A binder for this site on the bacterial ferric uptake regulation protein faces two kinds of chemistry side by side: a patch rich in positively charged arginine and lysine, and a stretch of mostly small, uncharged residues running from a loop into a helix.

Target sequence: MHNCHTHNACIETALEAAVVICDDGGLRFTKLRRAVLELVWTSHGPIKAYDILDQLDSSIASVTPPTVYRALDFLLENGLVHKLSSLNAYVGCSHPHRHHECYFLICTGCGEAMECCNSGLVDAVALTGRQNNFKPKSITLEITGECGDCQGRH

Starting minibinder, 90 residues: GLEEKFEEFLNMDLEDAIRFLAELFERYGEKGLLEKTEEYIENAERFKEELAKEPTKENRDEIEEIDENIRDSAKWYFMELMKKQRKRRQ

The predicted pose of the binder on its target:
């Protein structure tokens, strides 16, 4: 199972989806927000906010750390990126309309983060909430381990 | 001290806040922070000037975002001054 790592096609698809989501929501997809999302997608793995700050093209925007965090918060709120809490880093969301139904497999060998969406896990979380009279507002599931390629290198 | 000045700063309009911050950097001898802040502001104002040449709704929205970012960044630079002064006094 593979993430979408073919750079140009995945980047273009993600950016086009962001335009549609922002248009439908009456939201502004500014040049900075676009540039941050593009950097997240072009990264070879989860990217930290200060790496985004270092890599932003100064010809596009004038930035400081709070500028980057505000852009990342916008992207998070609108399901365009995920934050991986265990890594304190960001990845693009391949399924913005299912953003809350997905979880991540993180390989300790190669550092890749794979987005998986599994209705069985989402259903189990929902059942747990109902059984405890608890309404979840945010769910984060991150699984660390070793991908098939790294297992084969033994 | 700087804590009272921070409260004054938070209540200023943006133009006054930027001048106040620059004066504080000069007063405290923080040439590095002054240079970084001036470079950031100059670049941000340049982007706003280019956008203003074509006053579309999209460009006005971009300008508003830049102004919001300037205010948050100025606040961050003030907090950097406060951090540096606490270290010097310890």
């Amino acid at each position: 199972m593979h993430n979408c790592h073919t750079h140009n096609a995945c980047i273009e698809t993600a950016l086009e989806a962001a335009v549609v989501i922002c248009d439908d929501g009456g939201l502004r997809f500014t040049k900075l927000r676009r540039a941050v999302l593009e950097l997240v997608w072009t990264s070879h793995g989860p990217i930290k906010a200060y790496d985004i700050l270092d890599q932003l093209d100064s010809s596009i925007a004038s930035v400081t750390p709070p500028t980057v965090y505000r852009a990342l918060d916008f992207l998070l709120e609108n399901g365009l990126v995920h934050k991986l809490s265990s890594l304190n880093a960001y990845v693009g969301c391949s399924h913005p309309h299912r953003h809350h139904e997905c979880y991540f497999l993180i390989c300790t060998g190669c550092g890749e983060a794979m987005e998986c969406c599994n209705s069985g896990l989402v259903d189990a979380v929902a059942l747990t909430g109902r059984q405890n009279n608890f309404k979840p507002k945010s769910i984060t599931l991150e699984i660390t381990g070793e991908c098939g390629d790294c297992q084969g290198r033994h | 001290g700087l804590e009272e000045k921070f409260e004054e700063f938070l209540n200023m309009d943006l133009e006054d806040a930027i001048r106040f911050l620059a004066e504080l950097f000069e007063r405290y001898g923080e040439k590095g922070l002054l240079e970084k802040t001036e470079e950031y502001i100059e670049n941000a104002e340049r982007f706003k000037e280019e956008l203003a040449k074509e006053p579309t709704k999209e460009n006005r929205d971009e300008i508003e975002e830049i102004d919001e970012n300037i205010r948050d960044s100025a606040k961050w630079y003030f907090m950097e001054l406060m951090k540096k002064q606490r270290k010097r006094r310890q």

All structures here, and all verdicts on whether binding rises, falls or holds, are computed rather than measured.

At the start, the binder's helix 3 lays Y40 and F47 along the target loop from S59 to T64. Its helix 4 faces the target's R28, K31, R33 and R70 and covers T64 to T67. Each mutant is made from, and compared with, the best design so far, called the incumbent. Replacements are always in the binder.

Q: Does E58Q tend to improve or spoil predicted binding?

A: It tends to improve it. E58, on helix 4, has no lasting contact with the target, while Q58 just grazes the target's F29. Elsewhere, binder E68 gains a salt bridge to target R28, so the benefit may be partly indirect. This mutant becomes the incumbent.

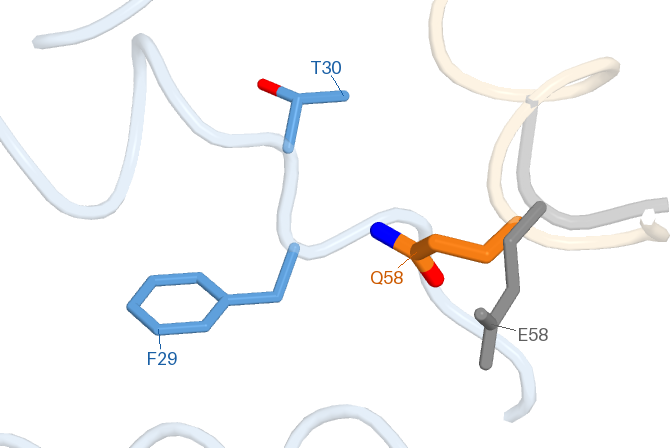
E58Q beside target F29 and T30, with the old side chain gray, the new one orange and target residues blue. Throughout, dashed lines are the polar contacts of just the one model drawn; the description keeps to bonds found in a majority of the models.

Q: Does F47H damage binding in the model?

A: It does; predicted binding suffers. Binder F47 rests against target S59, I60, A61 and S62, whereas histidine only brushes I60 and A61. The smaller, more polar ring probably covers this loop less well. F47 stays.

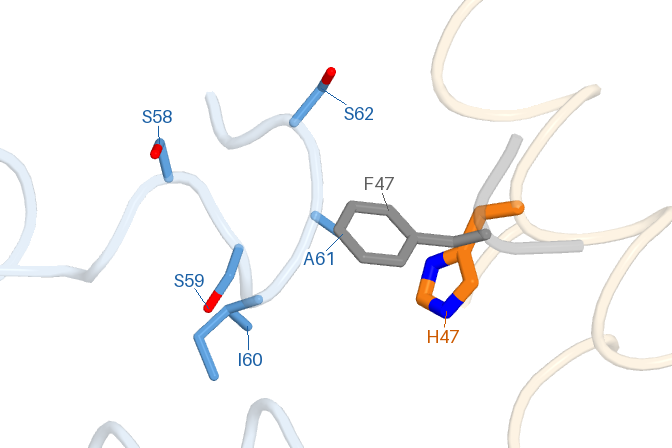
F47H beside the target loop from S58 to S62.

Q: How do A44S and D72G together affect the bound state?

A: It is predicted to be greatly destabilised. Position 44, on helix 3, skims target S62 with either side chain. On helix 4, D72 lies against target R70 and forms a salt bridge with it, while glycine manages only a faint touch on target P66. The lost charge pair and glycine's poor fit in a helix are likely causes, though neither replacement is tested alone. Both are dropped.

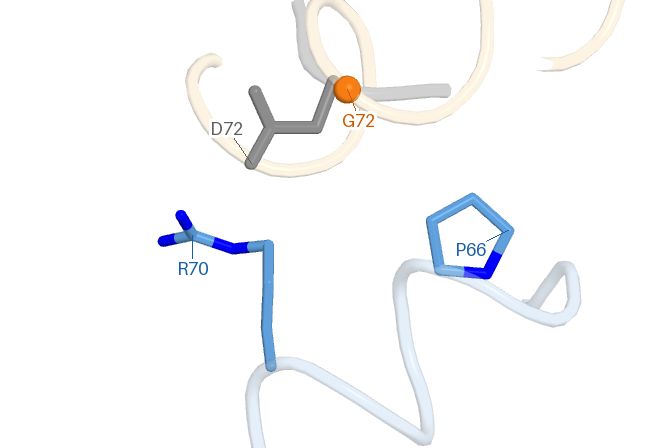
D72G with target P66 and R70.

Q: Is the Y40L and Q58T mutant expected to be affinity-enhancing, affinity-reducing or neutral?

A: Strongly affinity-reducing, by prediction. In the incumbent, Y40 lies across target S62, V63 and T64, with a backbone hydrogen bond to S62, and Q58 lightly touches target F29. The mutant cannot be placed reliably on the target, so its contacts are unknown. Losing the broad aromatic ring may matter, but Q58T could share the blame. The incumbent stands.

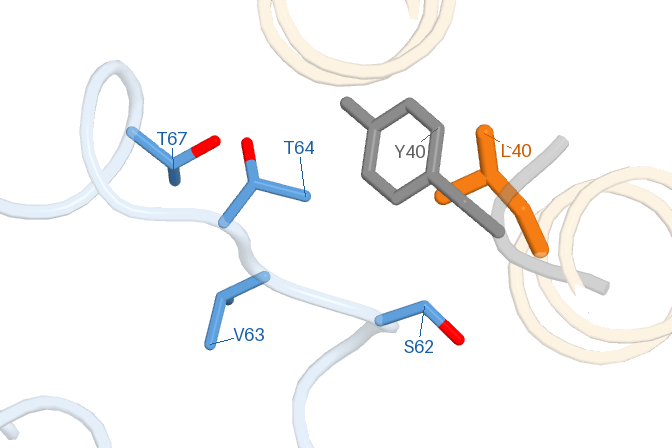
Y40L with target S62, V63, T64 and T67.

Q: Do E65L and D72N together tend to improve or spoil binding?

A: They are predicted to spoil it badly. The incumbent's E65, on helix 4, sits against target T30 and forms salt bridges with R28, R33 and R70, and its D72 also pairs with R70. No dependable bound arrangement emerges for the mutant. Both replacements remove negative charge opposite arginines, a plausible cause, and neither is kept.

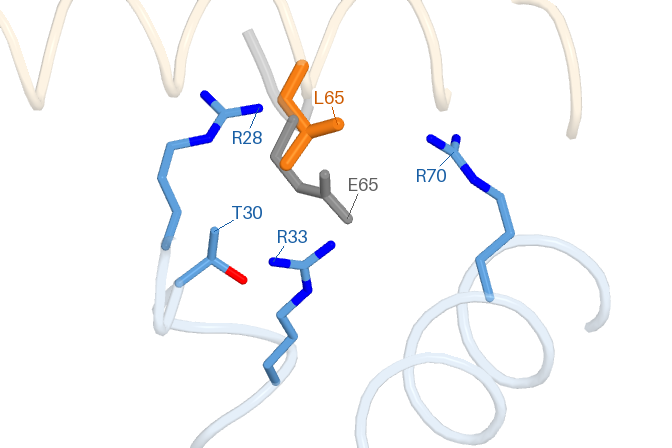
E65L with target R28, T30, R33 and R70.

Q: Does combining Y40I with F47L damage binding?

A: It does; modelled binding weakens. I40 still touches target S62 but gives up the backbone hydrogen bond and the contacts with V63 and T64. L47 holds target S59, I60 and A61 but loses S62. Binder S73 also loses its hydrogen bond to target T67, and binder W76 its contact with T64. These aliphatic side chains seem to cover the loop less fully than the aromatic pair, which is retained.

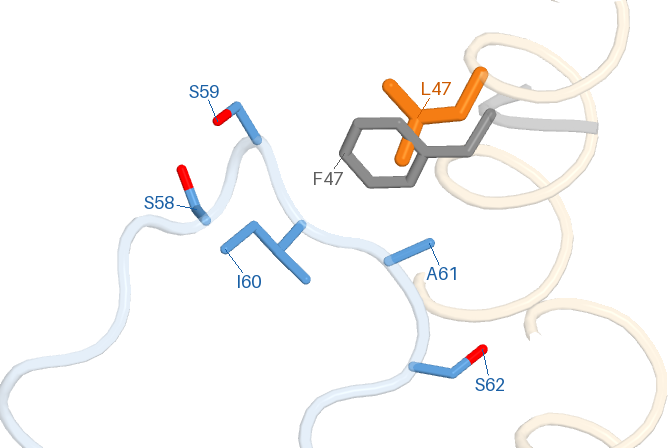
F47L against target residues S58 to S62.

Q: How would you characterise the impact of N69H on the bound state?

A: The computed bound state is severely destabilised. N69, on helix 4, nestles against target T67 and hydrogen-bonds to target R70. With histidine, the model finds no trustworthy placement for the binder. The ring may be too bulky here, or unable to reproduce the amide's geometry. N69 remains.

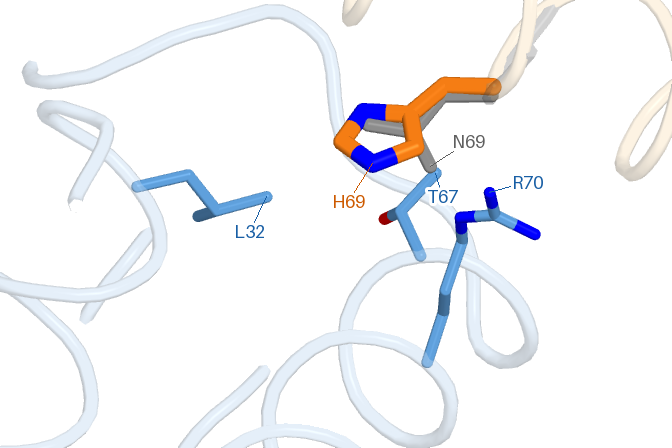
N69H among target L32, T67 and R70.

Q: Would you class N69T as affinity-enhancing, affinity-reducing or neutral?

A: Predicted to be sharply affinity-reducing. Again the complex is too uncertain to show what becomes of the contacts with target T67 and R70. Threonine is small, so bulk alone cannot explain both results at this position. Asparagine's particular shape and reach are a likelier requirement, and the incumbent keeps it.

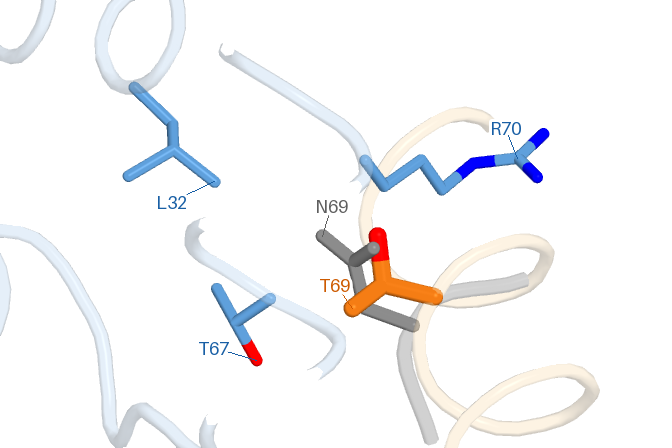
N69T among target L32, T67 and R70.

Q: Is E62D likely to improve or spoil binding?

A: It improves predicted binding. E62, on helix 4, contacts target T30 and K31 and hydrogen-bonds to the K31 backbone. Aspartate lets go of T30, preserves the K31 interactions and adds a salt bridge to that lysine. Binder Q58 gains a hydrogen bond to the backbone of target F29, and binder E65 now meets target L32, although binder S73 loses its bond to target T67. The shorter side chain may let this part of the helix settle more snugly. E62D is carried forward.

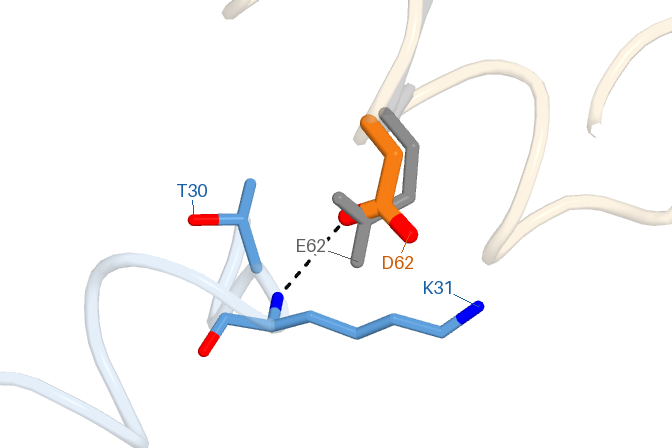
E62D with target T30 and K31.

Q: Does D61W damage binding to the target?

A: It doesn't; computed binding is about the same. Aspartate and tryptophan both lean on target R28 from helix 4. Such different side chains faring alike suggests a tolerant position. With no clear gain, the incumbent keeps D61.

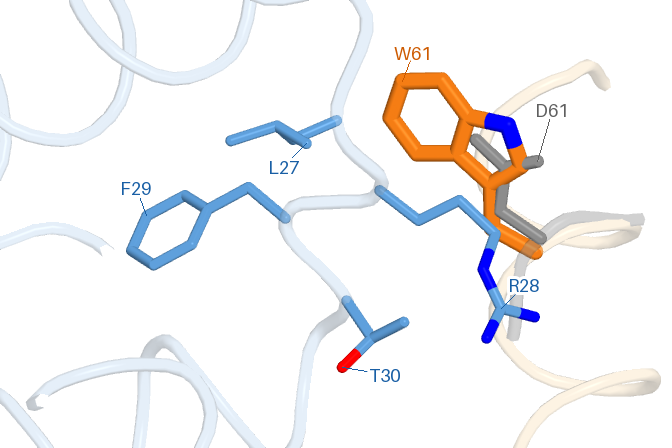
D61W beside target L27, R28, F29 and T30.

Q: What does E65Q do to the bound state?

A: It is heavily destabilised in the prediction. Glutamine preserves the hydrogen bond to target T30 and the packing against T30 and L32, but the salt bridge to target R33 disappears. Since the two side chains are almost the same shape, charge appears to be what counts. E65 is retained.

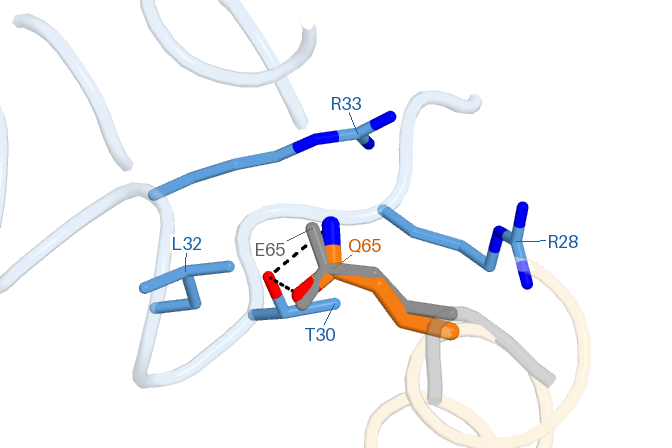
E65Q with target R28, T30, L32 and R33.

Q: Is L51Y together with D62N affinity-enhancing, affinity-reducing or neutral?

A: Affinity-enhancing, as modelled. L51, on helix 3, scarcely reaches target K31, whereas tyrosine lies against it, and an aromatic ring can suit lysine's long hydrocarbon stem. N62 keeps the hydrogen bond to the K31 backbone but surrenders the packing and salt bridge. Binder S73 regains its bond to target T67. Tyrosine may take over the packing role, but the two contributions cannot be separated. Both replacements join the incumbent.

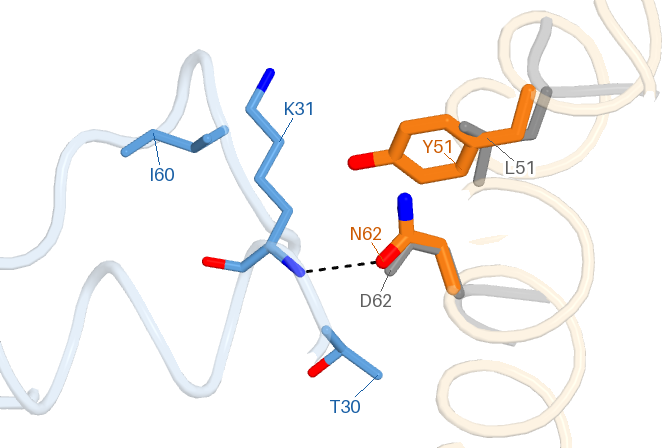
D62N and L51Y with target T30, K31 and I60.

Q: Does F47D tend to improve or spoil binding?

A: It tends to spoil predicted binding. Aspartate makes a hydrogen bond to target S62 but forfeits the ring's coverage of S59 through S62, and binder Y40 loses its backbone hydrogen bond to S62. As with histidine, a polar side chain seems a poor substitute for a broad nonpolar face. F47 stays.

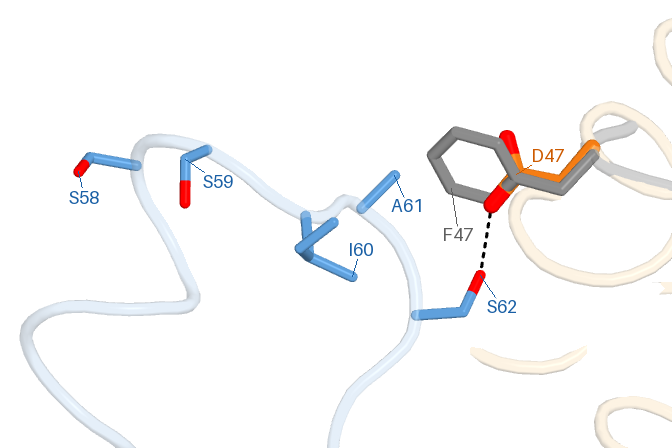
F47D beside the target loop from S58 to S62.

Q: Does N69D damage binding?

A: It doesn't; predicted binding holds roughly steady. In the present incumbent, N69 touches target T67 without its earlier hydrogen bond to R70. Aspartate keeps the T67 contact and adds a salt bridge to R70. Unlike histidine and threonine, it closely matches asparagine's shape, which may be why it is tolerated. The contacts do not explain why the new bridge brings no clear gain. The incumbent is unchanged.

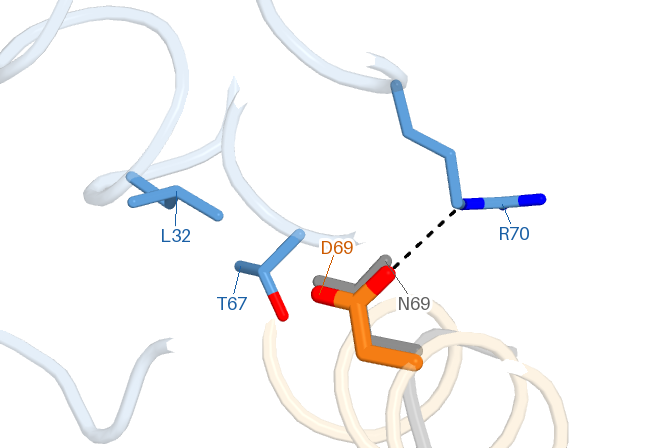
N69D among target L32, T67 and R70.

Q: With Y51 and N62 now in the binder, how does E65Q affect the bound state?

A: The modelled bound state is destabilised, though less severely than before. Glutamine again keeps the interactions with target T30 and L32 and loses the salt bridge to R33, and this time binder S73 also loses its bond to target T67. A setback in both backgrounds supports the inference that this position needs its charge. The replacement is not kept.

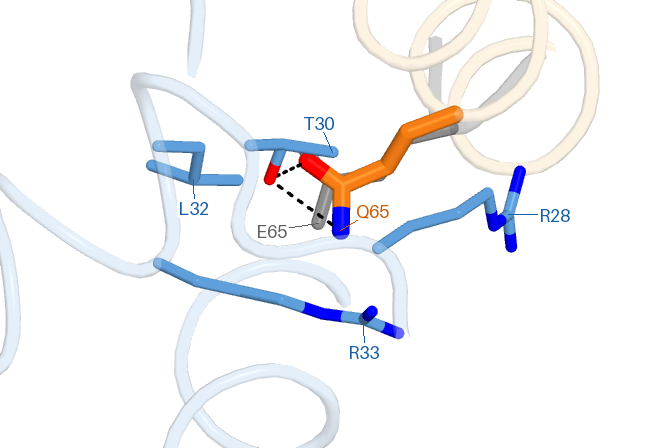
E65Q beside target R28, T30, L32 and R33.

The best design overall carries L51Y, E58Q and E62N, the last reached by way of aspartate. It ranks far above the start in predicted binding, and its interface is modelled with confidence.

Final sequence: GLEEKFEEFLNMDLEDAIRFLAELFERYGEKGLLEKTEEYIENAERFKEEYAKEPTKQNRDNIEEIDENIRDSAKWYFMELMKKQRKRRQ

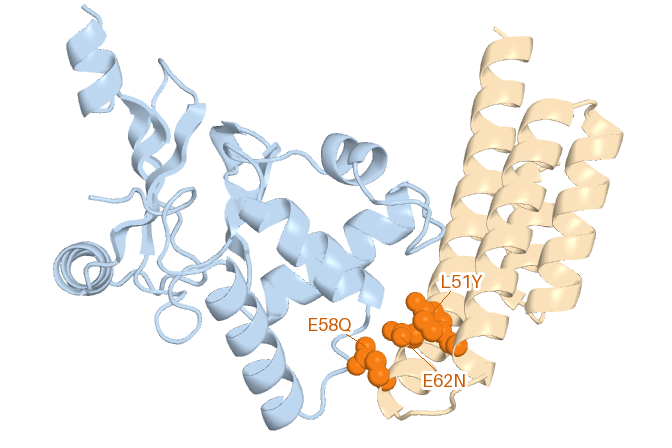
The whole final complex, with the target pale blue, the binder pale orange and side chains that differ from the start as orange spheres.

Along the target's uncharged stretch from S59 to T67, the predictions favor broad aromatic coverage by binder Y40 and F47. Binder S73, W76 and Y77 complete that surface, though no mutant tests them. Facing the target's arginines, they favor acidic side chains, most clearly E65 opposite R33 and probably D72 opposite R70, with binder E64 and E68 adding salt bridges. Between these regions, binder position 69 suits the shape of asparagine or aspartate.

Negative charge is not needed everywhere. The favored binder uses neutral Q58 and N62 to hydrogen-bond to the target backbone at F29 and K31, and sets Y51 against K31, while position 61 appears tolerant. The predictions argue against smaller or more polar substitutes for the aromatic residues on the loop, against histidine or threonine at 69, and against removing the charge at 65 or, less certainly, at 72.